Sequence edits in a minibinder against the putative nuclease HARBI1

The target was the putative nuclease HARBI1 from Strongyloidea.

Target sequence: MVGAIDGTHVKIIAPRESEDSYVSRKGYHSINVGAIADLDTKFLWISVAFPGKALDSRVFRSNVLYRDFSAGRKQGVLLGDSAYRLENFLLKPYLGDRMTEPQRRFTEALQRGRVCVGRAFEALKRQFLSLHTELQYDPESAAKIINAAVCLRNLCIATSERVH

Starting binder sequence: NEKREMIIVLMKVLKAMIKNDPKKTKKYFKIAVKMIKNIDEDDEFSRQIRAVLKALSSFDIESGLLSDDDIKDFKAIKKALNQ

All structures were computed, and effects on binding were inferred from the modelled interfaces rather than measured.

The first step put tyrosine in place of binder Asn20, a loop residue hydrogen-bonded to target Tyr137, and threonine in place of Ser58, which grazed target Lys144. The variant was predicted to bind far more weakly. It had no reliable placement on the target, so contacts could not explain the loss.

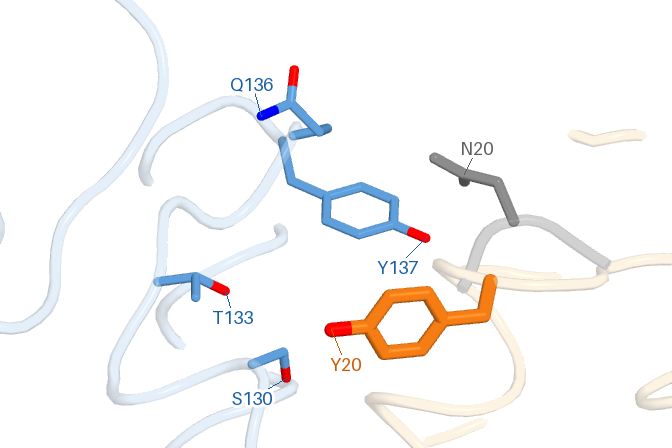
Tyrosine (orange) in place of Asn20 (gray), overlaid on the parent pose near target Gln136 and Tyr137 (blue). Dashes in these pictures mark polar contacts in a single prediction; the discussion ignores those that don't recur across predictions.

Step 2 introduced valine in place of Ile18, which lay in helix 1 against target Ser130 and Ile145, and leucine in place of Ala55, a helix 3 residue without a stable contact. This design was predicted to bind more tightly and became the parent sequence. Val18 added target Leu135 to the existing partners, and Leu55 reached target Asn147. Broader packing from either helix may have helped.

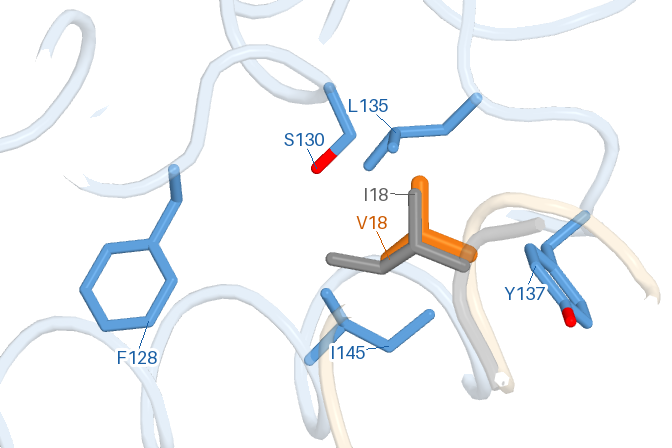
Valine in place of Ile18, with target Ser130, Leu135 and Ile145.

In step 3, the binder received methionine in place of Leu10 and phenylalanine in place of Ile49, residues that touched target Leu152 and Leu155, respectively. The pair was predicted to bind more weakly than the parent sequence. Met10 kept its partner, but Phe49 only brushed Leu155, and binder Val52 lost target Leu152, suggesting a poorer fit against these leucines.

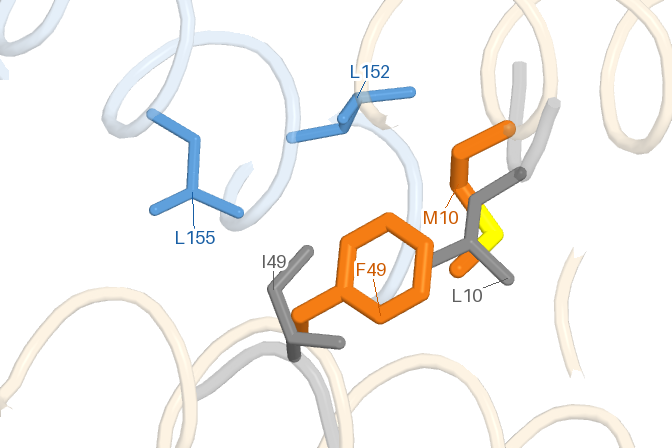
Methionine in place of Leu10 and phenylalanine in place of Ile49, with target Leu152 and Leu155.

Step 4 combined phenylalanine in place of Asn20, still hydrogen-bonded to target Tyr137, with alanine in place of Leu55, which touched target Asn147. The result was predicted to bind far more weakly, and its position was uncertain. Since the starting design had docked with Ala55, suspicion fell mainly on Phe20.

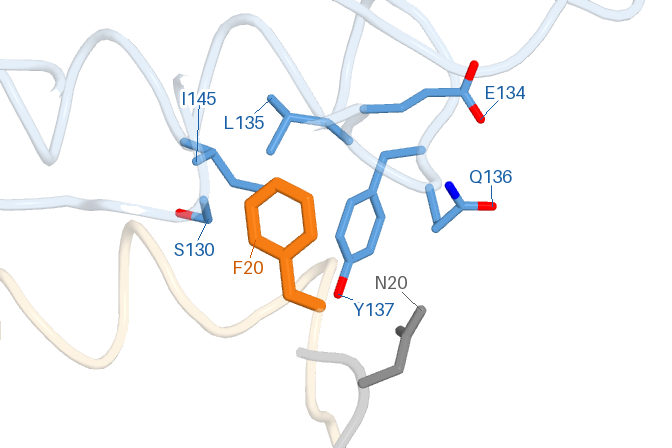
Phenylalanine in place of Asn20, overlaid on the parent pose near target Leu135, Gln136 and Tyr137.

Step 5 placed tyrosine in place of Ala51, which had no regular partner from its site in helix 3, and aspartate in place of Phe59, a loop residue resting on target Tyr137 and Ser141. Predicted to bind more tightly, this variant became the parent sequence. Tyr51 hydrogen-bonded to target Asn147 and lay against Cys151, while Asp59 made no lasting contact. Binder Met17 and Val18 also gained target Ile145 and Leu129, respectively. Tyrosine's hydroxyl and ring plausibly suited this partly polar patch, although neither edit was tested alone.

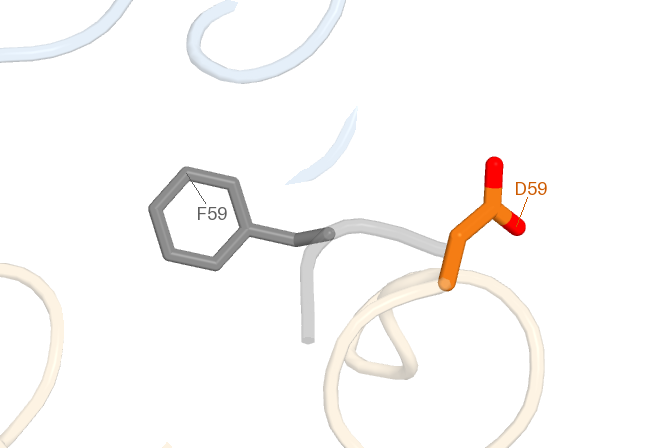
Aspartate in place of Phe59, with the earlier binder overlaid on the new pose.

Glutamine in place of Asn20 and tryptophan in place of Phe45 made up step 6. Asn20 now only skimmed target Gln136 and Tyr137, while Phe45, in helix 3, rested on target Leu155. The edited binder was predicted to bind far more weakly. No dependable complex emerged, leaving the cause unresolved.

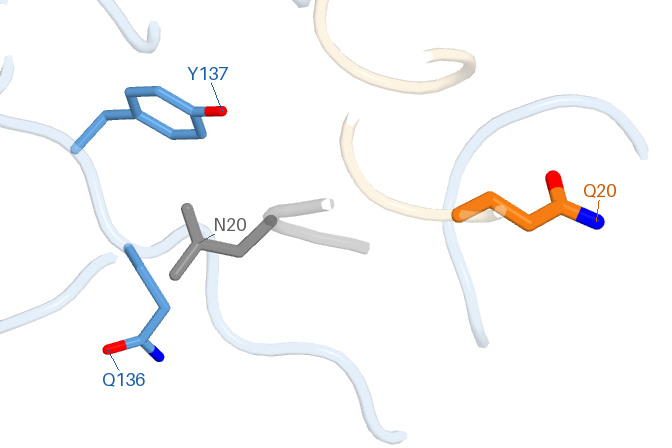
Glutamine in place of Asn20, overlaid on the parent pose beside target Gln136 and Tyr137.

Step 7 tested methionine in place of Leu14 and valine in place of Leu55. From helix 1, Leu14 occupied a hydrophobic pocket formed by target Phe128, Ile145, Ala148, Ala149 and Leu152, while Leu55 spanned target Lys144, Asn147 and Ala148. This variant was predicted to bind far more weakly. The binder shifted, Met14 lost Ile145 and Ala149, Val55 kept only Lys144, and binder Val18 left target Leu129. Flexible methionine and shorter valine probably filled these sites less well than leucine.

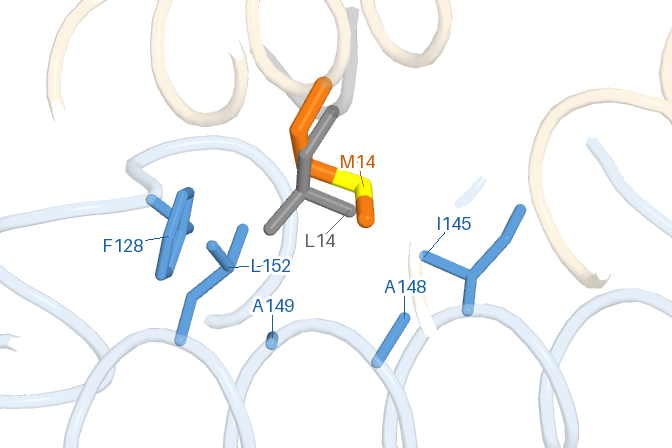
Methionine in place of Leu14, with target Phe128, Ile145, Ala148, Ala149 and Leu152.

In step 8, arginine stood in place of both Lys15, which leaned on target Phe128 from helix 1, and Ser63, a loop residue with no consistent contact. The design was predicted to bind about as tightly as the parent sequence, which was retained. Arg15 hydrogen-bonded to the backbone of target Gln127 and His164, Arg63 found no partner, and binder Val18 lost target Leu129. Gains and losses may have cancelled.

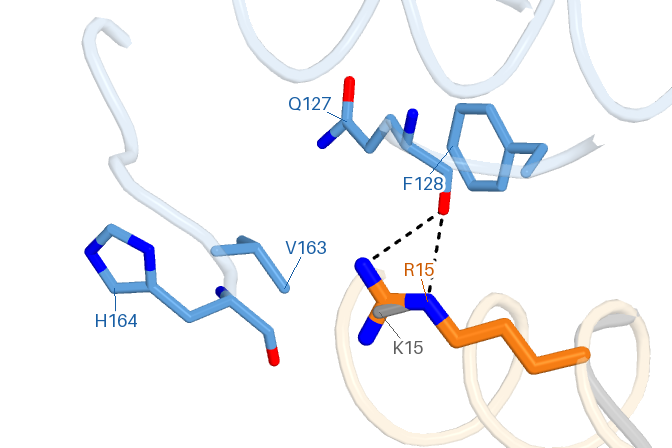
Arginine in place of Lys15, with target Gln127, Phe128 and His164.

Step 9 paired lysine in place of Arg4 with phenylalanine in place of Val52. Arg4, early in helix 1, hydrogen-bonded to the backbone of target Arg162 and touched Val163, while Val52, in helix 3, met target Leu152. The combination was predicted to bind far more weakly. Lys4 disengaged, whereas Phe52 added target Ala148 and Cys151, and binder Ile7 gained target Cys156. However, binder Tyr51 lost both its partners and Leu55 lost target Lys144, suggesting that the new ring displaced its neighbours.

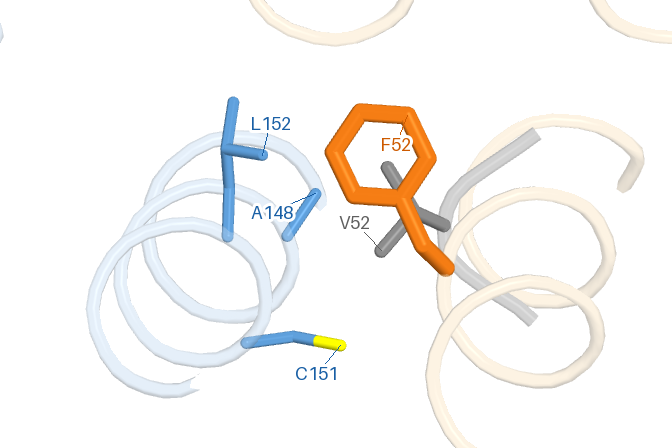
Phenylalanine in place of Val52, with target Ala148, Cys151 and Leu152.

Step 10 used threonine in place of Asn20, at the fringe of target Gln136 and Tyr137, and lysine in place of Phe45, which covered target Leu155. The variant was predicted to bind far more weakly and could not be placed with confidence. An altered loop or a charge beside the nonpolar leucine could have been responsible.

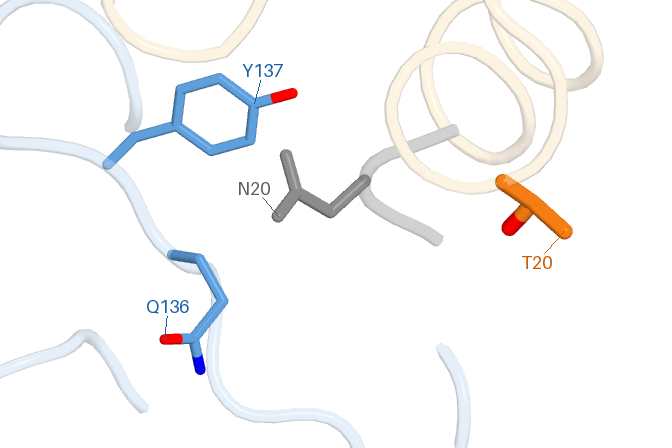
Threonine in place of Asn20, overlaid on the parent pose beside target Gln136 and Tyr137.

Step 11 put tryptophan in place of both Val18, which contacted target Leu129 and Leu135, and Gln48, which met target Leu155 from helix 3. This design was predicted to bind far more weakly. Trp18 additionally reached target Phe128, Ile145, Ile146 and Ala149, Trp48 added target Cys151, and binder Ile61 gained target Ser141 and Ile145. Binder Leu14, however, lost Ile145, so the added bulk may have crowded its pocket.

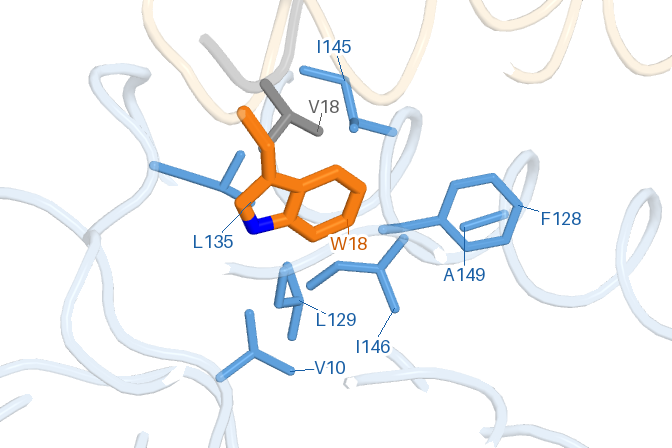
Tryptophan in place of Val18, with target Phe128, Leu129, Leu135 and Ile145.

The edits in step 12 were serine in place of Asn1, which lightly touched target Arg162, and lysine in place of Arg4, which engaged target Arg162 and Val163. Predicted binding was essentially unchanged, and the parent sequence was kept. Neither new residue held a contact. Arg4 therefore seemed dispensable, pointing to Phe52 as the main liability in step 9.

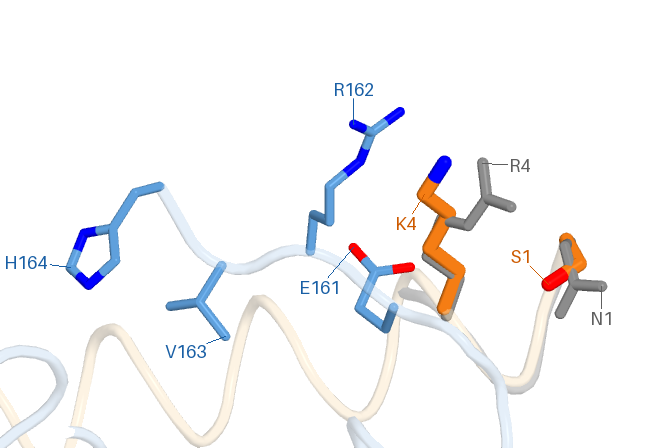
Lysine in place of Arg4 and serine in place of Asn1, with target Glu161 through His164.

Step 13 brought valine in place of Leu14, in the pocket beside target Phe128, and arginine in place of Leu55, which lay across target Lys144, Asn147 and Ala148. The binder was predicted to bind far more weakly, with no trustworthy docked arrangement. Valine may have underfilled the pocket, and arginine may have been repelled by Lys144.

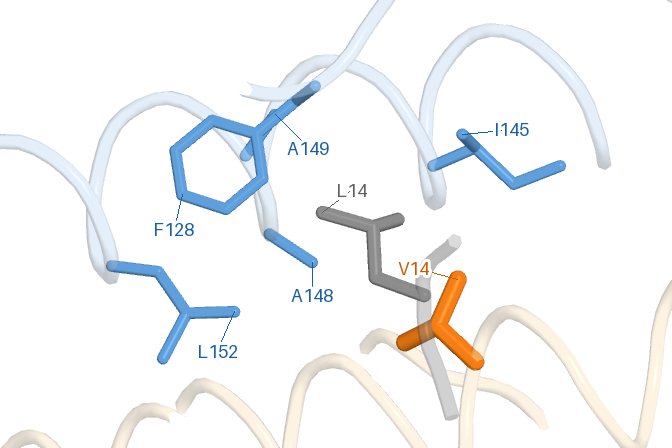
Valine in place of Leu14, overlaid on the parent pose among target Phe128, Ile145 and Leu152.

In step 14, arginine in place of Lys15, a neighbour of target Phe128, accompanied histidine in place of Asn20, marginally in contact with target Gln136 and Tyr137. This variant was predicted to bind far more weakly and lacked a well-defined position. Arg15 had been tolerated in step 8, which implicated His20. The sparse contacts of Asn20 did not explain this sensitivity, but asparagine can adopt unusual backbone angles and may have supported the turn after helix 1.

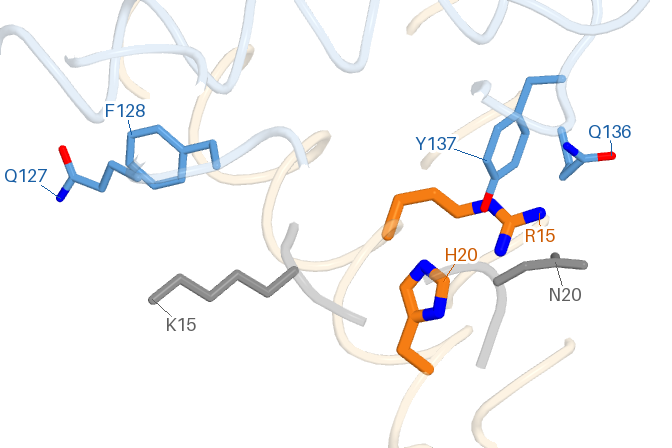
Histidine in place of Asn20 and arginine in place of Lys15, overlaid on the parent pose near target Gln127, Phe128, Gln136 and Tyr137.

Step 15 joined leucine in place of Arg4, the partner of target Arg162 and Val163, with valine in place of Leu14, which filled the target's hydrophobic pocket. The design was predicted to bind far more weakly. Leu4 made no persistent contact, and Val14 retained only target Phe128. Because losing the Arg4 contacts had been tolerated earlier, the shorter side chain at position 14 was the likelier cause.

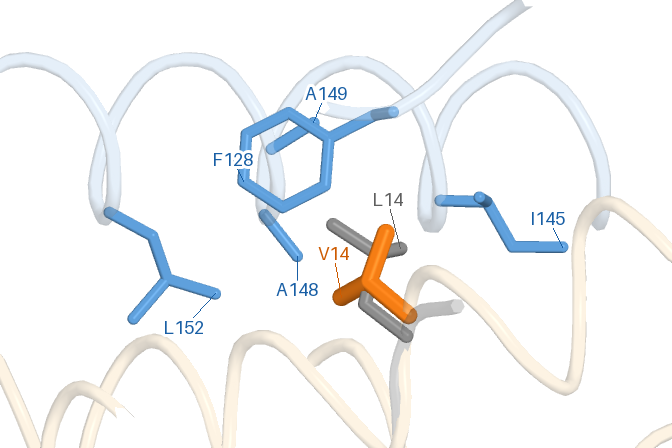
Valine in place of Leu14, with target Phe128, Ile145, Ala148, Ala149 and Leu152.

The best design overall came from step 5 and carried Val18, Tyr51, Leu55 and Asp59. Its interface was modelled with confidence, and it was predicted to bind far more tightly than the starting design.

Final binder sequence: NEKREMIIVLMKVLKAMVKNDPKKTKKYFKIAVKMIKNIDEDDEFSRQIRYVLKLLSSDDIESGLLSDDDIKDFKAIKKALNQ

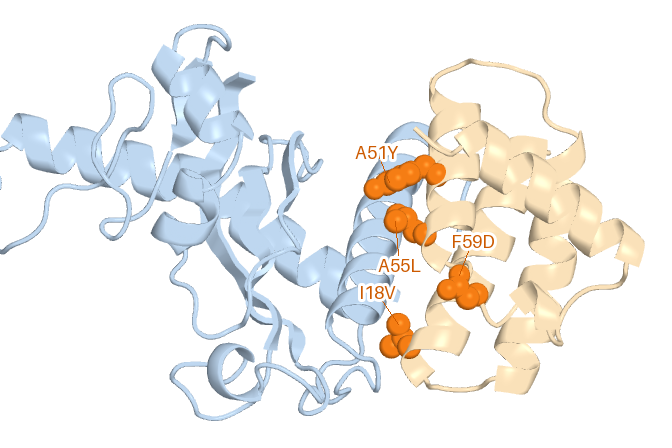
The final complex, with the target pale blue, the binder pale orange and the side chains that differ from the start as orange spheres.

The predictions favored a largely hydrophobic face built from two binder helices. In helix 1, Leu14 filled the pocket between target Phe128, Ile145 and Leu152, supported by nonpolar binder residues Ile7, Leu10, Met11, Met17 and a compact Val18. In helix 3, binder Phe45, Gln48 and Ile49 surrounded target Leu155, while the aliphatic Val52 and Leu56 met target Leu152 and Ala148. Around target Asn147, the favored designs offered a hydrogen-bonding aromatic at binder position 51 and leucine at 55, and they kept asparagine at loop position 20. With the caveat that edits always came in pairs, the predictions argued against replacing Leu14 or Asn20, placing bulky aromatics at positions 18, 49 or 52, and shortening or charging position 55.